# A helical minibinder against a bacterial cyclic nucleotide-binding domain

The surface covered by this binder is mostly helical. Leucines and aromatic side chains form a long nonpolar strip, with several arginines and an aspartate along its margins. It belongs to a bacterial cyclic nucleotide-binding domain-containing protein, and the 66-residue minibinder lays its second and third helices against it.

Target sequence: METKTSILKKIYLFQYLDDNELEHILNIASAKIYKEEAVVFNEGEKGDAFYVVLKGSVRISTVVPGVGEEALAVLKKGNYFGEMALIDNAPRSAAAVANEDTVLLKITDANFRNLLVNDRKLAYKLLWGLVKTFSKRLRETDNKLKNILAIAKNF

Starting binder sequence: PSEEELEEEYKRIKAELEVYAEKLNFTEIRLFIRFMKILAKKATPEFMELMLSYARKLLELIRRAQ

Predicted structure:
């Protein structure tokens, strides 16, 4: 059974935080409960928060002209969405709808910004975590290229 | 380094990171810039220096990927 901090630690932004720091994230978050088919946000709404799936699932959908609602993804426990709100408050590029009875953890951009300002040690770990995450992505990309080249040479 | 030298380096590093953020579609770079700007407003010289050391490392990684 996964705890809330265990779930948060799987999110790349929070993966290097310790349990005490993860509790600080939980303290600025709010749990939101959605019945099946409840709308979390509509396409085009201001993106001012991101969400973590604690229980259930959320489908990310858009309206395709001439087709109707098209599901882009279904996100389950441990997945997150809407994190672009931490970069800017651009309109949502898709809708988010509860695919079943669902519990989400909502973290507003405003509360997150206040946390960064008020907890510089946490903020440093988040900054370094971004550098480490980027470094990891570069190494994984390089390894994939090396594997592709090795396969091609064997053909 | 003086506070003035740190501010000059901050401006230079931020500008370079912003250019890369426009050219490269990596969320990590965009988030780093956003957080760096938030923290810089009230950073002590010590926090600024540490933050800039992280930013220099990020730039080093970006340049190697070019």
């Amino acid at each position: 059974m996964e705890t809330k901090t265990s779930i948060l630690k799987k999110i790349y932004l929070f993966q290097y935080l310790d349990d005490n720091e993860l509790e600080h994230i939980l303290n600025i978050a709010s749990a939101k409960i959605y019945k099946e088919e409840a709308v979390v946000f509509n396409e085009g709404e201001k993106g001012d928060a991101f969400y973590v799936v604690l229980k259930g699932s959320v489908r990310i959908s858009t309206v395709v002209p001439g087709v109707g609602e098209e599901a882009l993804a279904v996100l389950k426990k441990g997945n997150y969405f809407g994190e672009m709100a931490l970069i800017d408050n651009a309109p949502r590029s898709a809708a988010a709808v509860a695919n079943e009875d669902t519990v989400l953890l909502k973290i507003t951009d405003a509360n997150f910004r206040n946390l960064l300002v008020n907890d510089r040690k946490l903020a440093y770990k988040l900054l370094w975590g971004l550098v480490k995450t980027f470094s990891k992505r570069l190494r994984e990309t390089d390894n994939k290229l090396k594997n592709i080249l090795a396969i091609a040479k064997n053909f | 380094p003086s506070e003035e030298e740190l501010e000059e380096e901050y401006k230079r590093i931020k500008a370079e990171l912003e250019v890369y953020a426009e050219k490269l579609n990596f969320t990590e770079i965009r988030l780093f810039i956003r957080f760096m700007k938030i923290l810089a407003k009230k950073a002590t010289p010590e926090f600024m220096e540490l933050m800039l050391s992280y930013a220099r490392k990020l730039l080093e990684l970006i340049r190697r990927a070019q």

Nothing here rests on a binding measurement, as every structure and every outcome is a prediction. Each round ranks a variant against the reference, the best design so far, beginning with the starting binder.

## Round 1: R34K/E46M

Swapping in R34K/E46M is predicted to make a far weaker binder. Arg34, on the binder's second helix, hydrogen-bonds to the backbone of target Leu86 and Ile87 and forms a salt bridge with Asp109, whereas binder Glu46 has no lasting partner. The variant cannot be placed reliably on the target. Lysine keeps the charge but may fail to reproduce arginine's spread of hydrogen bonds, although the two changes cannot be judged separately.

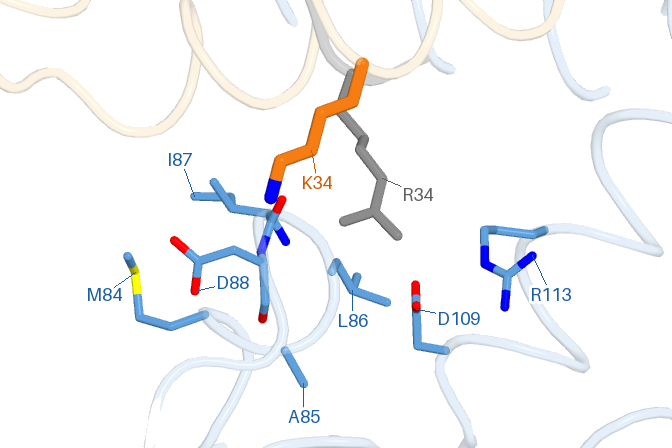
R34K laid onto the reference pose near target Leu86, Ile87 and Asp109, with the old side chain gray, the new one orange and target residues blue. Here and below, any dashes link polar atoms that lie close in one sampled model; the text follows the consensus of the predictions, so the two can differ.

## Round 2: L50W/I62M

The binder bearing L50W/I62M is expected to underperform the reference. Both third-helix positions keep their partners, 50 against target Tyr124 and 62 against target Phe134. Elsewhere, binder Glu28 loses touch with target Phe134, and binder Tyr54 with target Leu127. Accommodating the new shapes may loosen the surrounding fit.

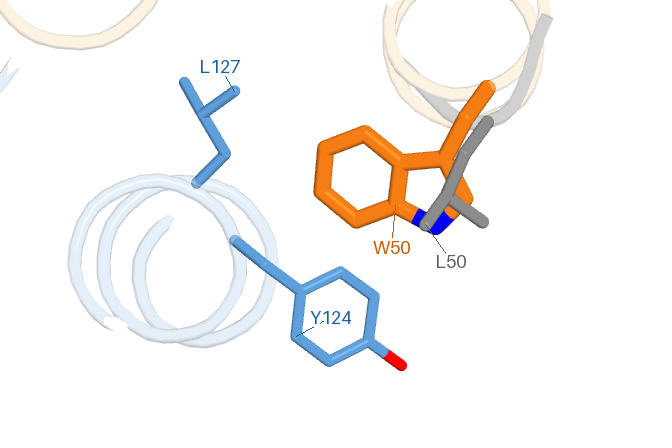
L50W beside target Tyr124 and Leu127.

## Round 3: I38Q

For the I38Q variant, predicted binding deteriorates sharply. Binder Ile38 rests against target Arg113, while the glutamine version has no dependable binding geometry. This lone change suggests that the site prefers a nonpolar side chain, which can lie along the hydrocarbon stem of an arginine without shielding a polar amide from water.

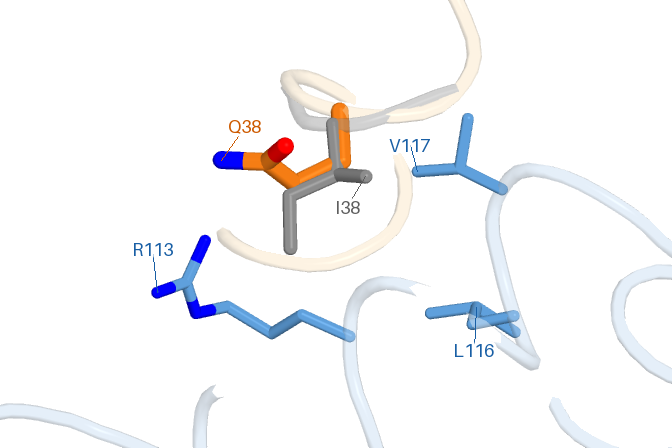
I38Q with target Arg113, Leu116 and Val117.

## Round 4: L39P/E46R

Computed affinity for L39P/E46R falls far below that of the reference. Binder Leu39 nestles among target Leu116, Ala123 and Leu127, and no convincing complex emerges after the changes. Proline lacks the backbone hydrogen that helps hold a helix together, so it is a plausible cause, though the charge reversal at binder position 46 may contribute.

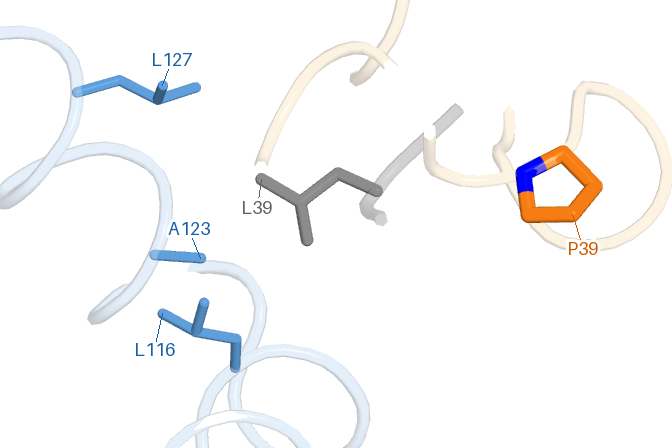
L39P overlaid on the reference pose, with target Leu116, Ala123 and Leu127.

## Round 5: L61D

With L61D in place, the binder is predicted to fall well short of the reference. Leu61, late in its third helix, lies against target Phe134 and Ser135. The aspartate variant's placement is uncertain, probably because a carboxylate would have to shed water beside an aromatic ring with little compensation.

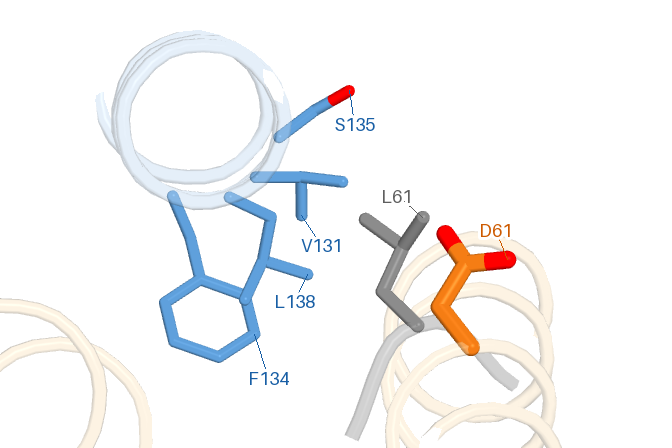
L61D superimposed on the reference pose near target Val131, Phe134, Ser135 and Leu138.

## Round 6: F47Y/I62Y

Introducing F47Y/I62Y is expected to weaken binding greatly. At opposite ends of the binder's third helix, Phe47 meets target Arg120 and Tyr124, and Ile62 meets target Phe134. The double tyrosine variant yields no trustworthy arrangement. The added hydroxyl at 47, the larger ring at 62, or both could be responsible.

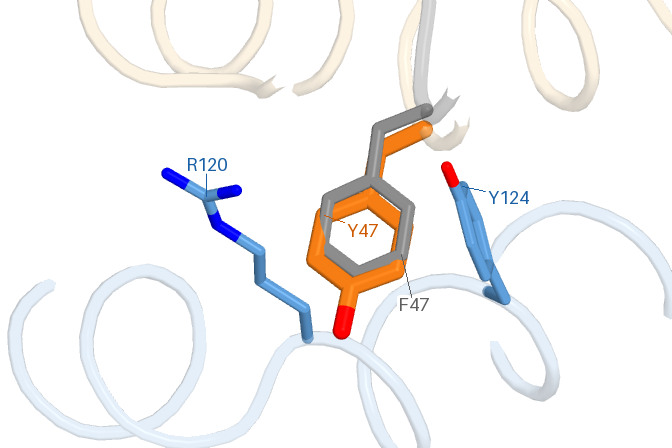
F47Y laid onto the reference pose beside target Arg120 and Tyr124.

## Round 7: R34Y/L61W

The binder carrying R34Y/L61W trails the reference by a wide predicted margin. Its Tyr34 hydrogen-bonds to target Asp109 and touches Phe112 and Arg113, but the salt bridge and the bonds to the target backbone are gone. Binder Trp61 keeps leucine's partners and also reaches target Arg139, while binder Leu31 parts from target Leu86. The new packing apparently cannot replace the arginine's polar network, although tryptophan may carry its own cost.

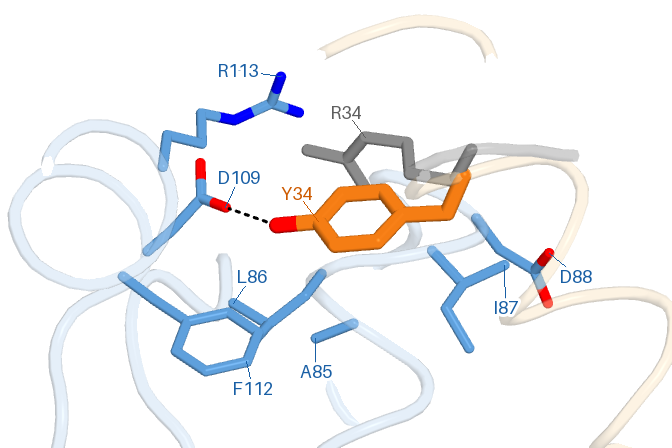
R34Y among target Leu86, Ile87, Asp109, Phe112 and Arg113.

## Round 8: A65W

For the A65W variant, modelled binding stays about the same. Near the binder's C terminus, alanine and tryptophan both contact target Leu138, and the larger ring finds no further partner. Binder Glu28 also loses its packing against target Arg137. The position seems to tolerate bulk without rewarding it, and the starting design remains the reference.

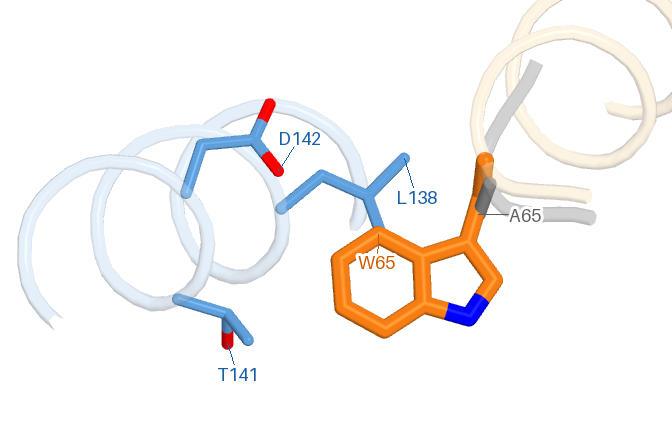
A65W near target Leu138, Thr141 and Asp142.

## Round 9: E28Y

Predicted affinity for E28Y is greatly diminished. Glu28, early in the binder's second helix, lies against target Leu130, Thr133 and Phe134 and pairs its charge with Arg137. With tyrosine, the binder has no well-defined position. The ring may be too bulky for this site, and it also forfeits the salt bridge.

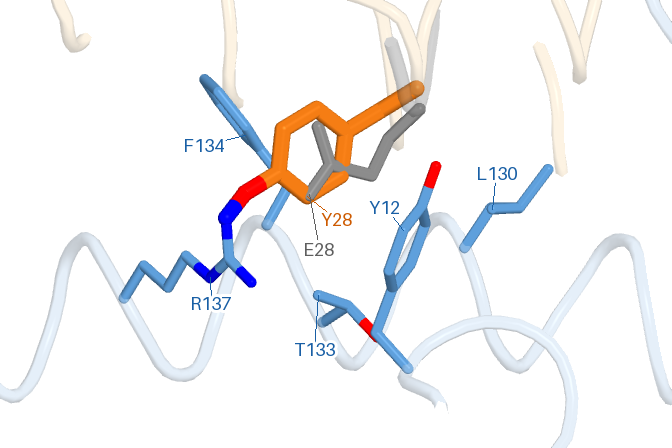
E28Y with target Tyr12, Leu130, Thr133, Phe134 and Arg137.

## Round 10: M51F/L61P

With M51F/L61P in place, the binder is computed to do far worse than the reference. Its Met51 originally touches target Leu127, and its Leu61 covers target Phe134 and Ser135. The variant's contacts cannot be assigned with confidence. Proline could distort the third helix, but crowding by the rigid phenylalanine is also possible.

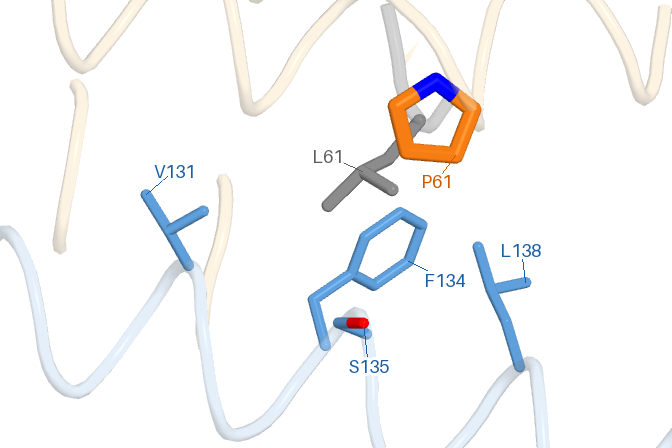
L61P overlaid on the reference pose near target Val131, Phe134, Ser135 and Leu138.

## Round 11: E28I/E46L

Swapping in E28I/E46L leaves a much weaker binder in the prediction. Isoleucine cannot keep the salt bridge from binder Glu28 to target Arg137, and leucine replaces a glutamate that has no regular contact with the target. No reliable complex is available to show which change matters. The starting design is still the reference.

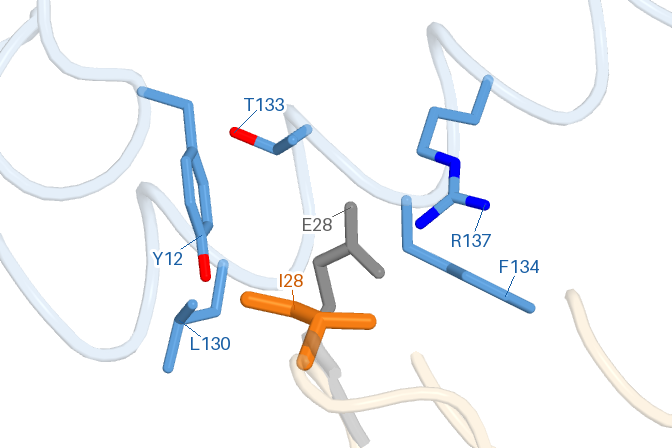
E28I laid onto the reference pose beside target Leu130, Thr133, Phe134 and Arg137.

## Round 12: E28I/F35L

The binder bearing E28I/F35L is predicted to outperform the reference, and both changes are carried forward. Its Ile28 gives up the salt bridge but stays against target Leu130, Thr133 and Phe134. Binder Leu35 keeps target Leu116 and Leu127 and gains Leu126, releasing Leu13, Phe112 and Leu130.

Neighbours adjust as well. Binder Leu31 reaches target Leu13, binder Ile38 reaches target Leu116, and binder Leu39 trades target Leu127 for Tyr124. A smaller residue at 35 may let the second helix settle more comfortably. Since E28I also appears in round 11, the outcome evidently depends on its companion, and isoleucine cannot be credited alone.

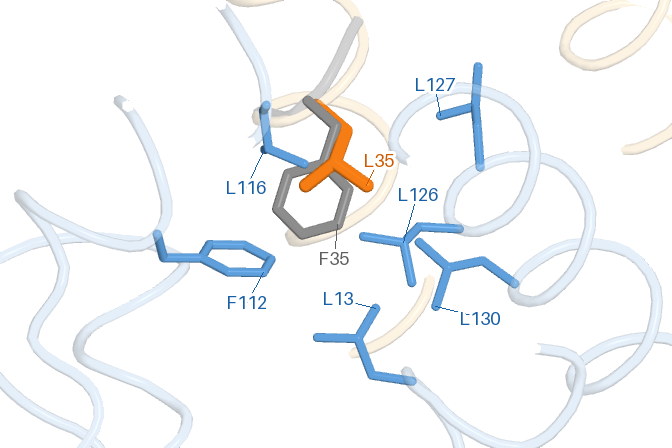
F35L among target Leu13, Phe112, Leu116, Leu126, Leu127 and Leu130.

## Round 13: F26M/L50F

For the F26M/L50F variant, binding is expected to deteriorate markedly. Met26, in a binder loop, still touches target Phe134, and binder Phe50 still touches target Tyr124. Although binder Leu39 regains target Leu127, binder Met51 and Lys57 lose target Tyr124 and Trp128, respectively. As in round 2, a ring at 50 may disturb the third helix's fit, but neither round isolates it.

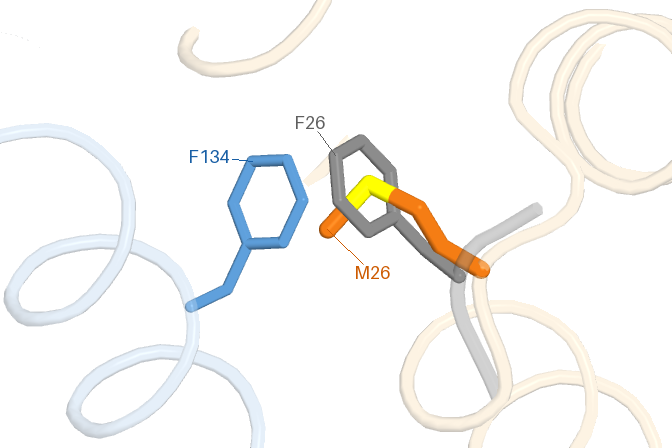
F26M beside target Phe134.

## Round 14: F47L/L50F

Modelled affinity for F47L/L50F drops far below the reference. Both new side chains contact target Tyr124, but the backbone hydrogen bond between binder position 47 and that tyrosine disappears. Binder Leu31 loses target Leu13 and Leu130, and binder Leu35 loses target Leu116, while binder Leu39 gains target Arg120 and Leu127. The recurrence of L50F adds to the suspicion about bulk there without proving it.

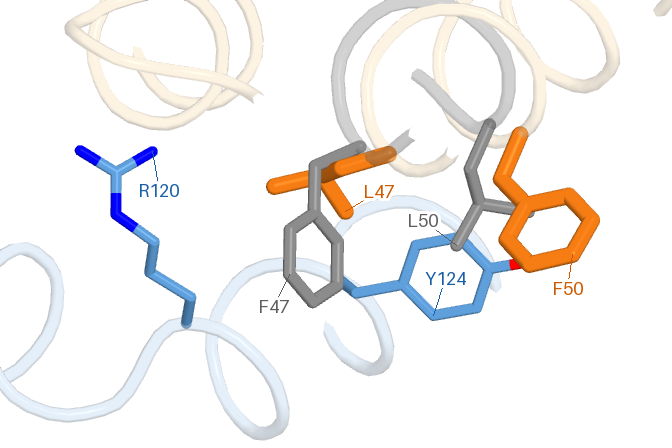
F47L/L50F with target Arg120 and Tyr124.

## Round 15: L39Y

With L39Y in place, the binder is predicted to underperform the reference severely. Its Leu39 sits against target Ala123 and Tyr124 in the reference, whereas the tyrosine variant finds no clear seat. A long ring with a polar tip probably fits poorly so close to the target helix.

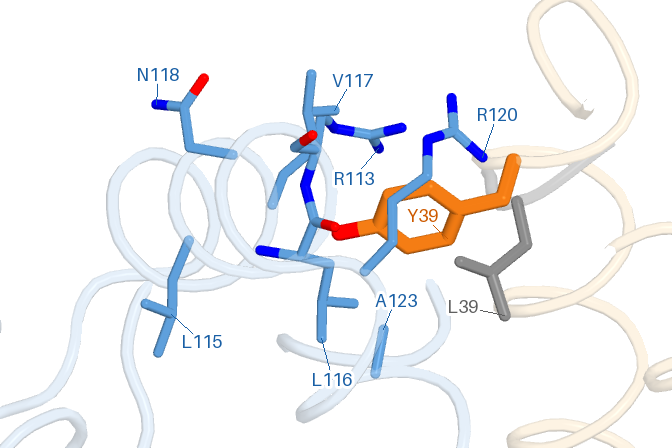
L39Y superimposed on the reference pose near target Leu116, Val117, Arg120 and Ala123.

## Round 16: F26S

Swapping in F26S is expected to give a stronger binder, which becomes the reference. Phe26 in the binder's loop leans on target Phe134, which serine only grazes, and binder Arg34 stops packing against target Ile87. These losses do not explain the gain. A small polar residue may simply suit the loop better.

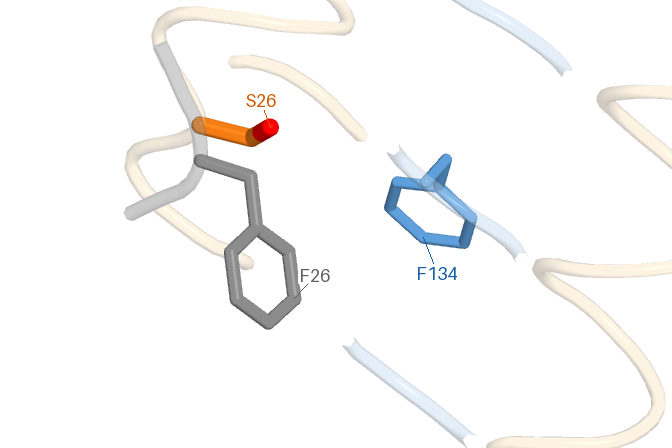
F26S beside target Phe134.

## Round 17: L35I/F47E

The binder bearing L35I/F47E is computed to surpass the reference, and both changes are kept. Its Glu47 preserves the packing and backbone hydrogen bond with target Tyr124, and also lies against target Arg120, forming a salt bridge. Binder Ile35 holds target Leu116 and Leu127 but drops Leu126, and binder Met51 loses target Leu127. The new charge pair is an appealing explanation, although its effect is not separated from that of the isoleucine.

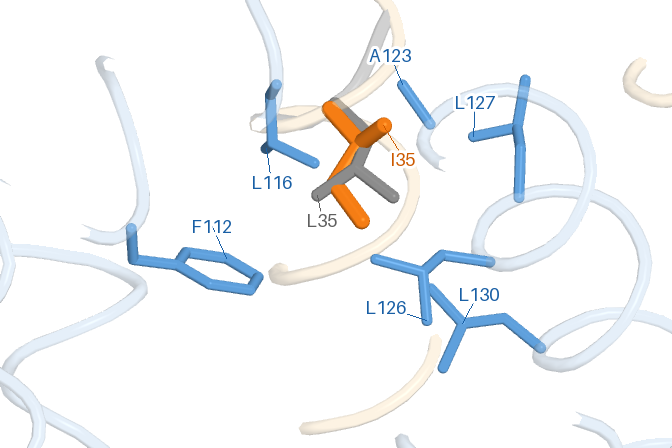
L35I among target Phe112, Leu116, Ala123, Leu126, Leu127 and Leu130.

## The resulting design

The best design overall comes from round 17 and differs from the start by F26S/E28I/F35I/F47E. It is predicted to bind far better than the starting binder, with a confidently modelled interface.

Final binder sequence: PSEEELEEEYKRIKAELEVYAEKLNSTIIRLFIRIMKILAKKATPEEMELMLSYARKLLELIRRAQ

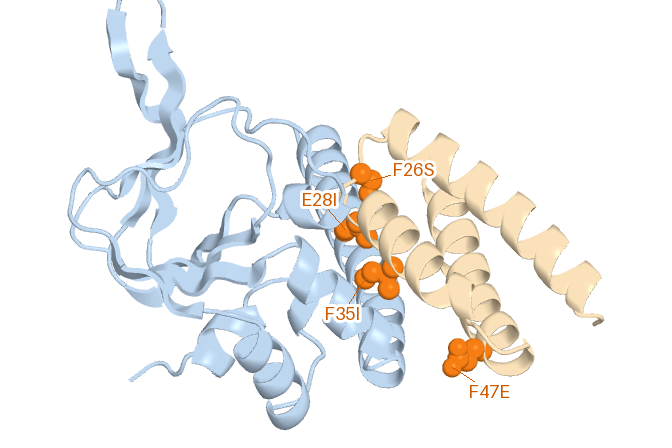
The whole final complex, with the target pale blue, the binder pale orange and the side chains that differ from the start as orange spheres.

## What this target wants from a binder

The predictions favor a largely aliphatic second helix along the target's nonpolar strip. Binder Ile28, Ile29, Leu31, Ile35, Ile38 and Leu39, together with Phe32, cover a surface that includes target Leu116, Ala123, Leu127, Leu130 and Phe134. On the third helix, binder Leu50, Met51 and Tyr54 gather around target Tyr124, while binder Leu58, Leu61 and Ile62 surround target Phe134.

At the margins, the favored design supplies complementary charges. Binder Arg34 engages target Asp109 and the backbone of Leu86 and Ile87, and binder Glu47 pairs with target Arg120. In the binder's loop, serine is preferred to phenylalanine at 26.

Single changes in the binder argue against glutamine at 38, aspartate at 61 and tyrosine at 28 or 39, and show no predicted benefit from tryptophan at 65. With less certainty, paired changes argue against prolines in the interface helices, aromatic rings at 50 and replacing Arg34. Throughout, the predictions favor side chains that fit their site over those that merely add bulk.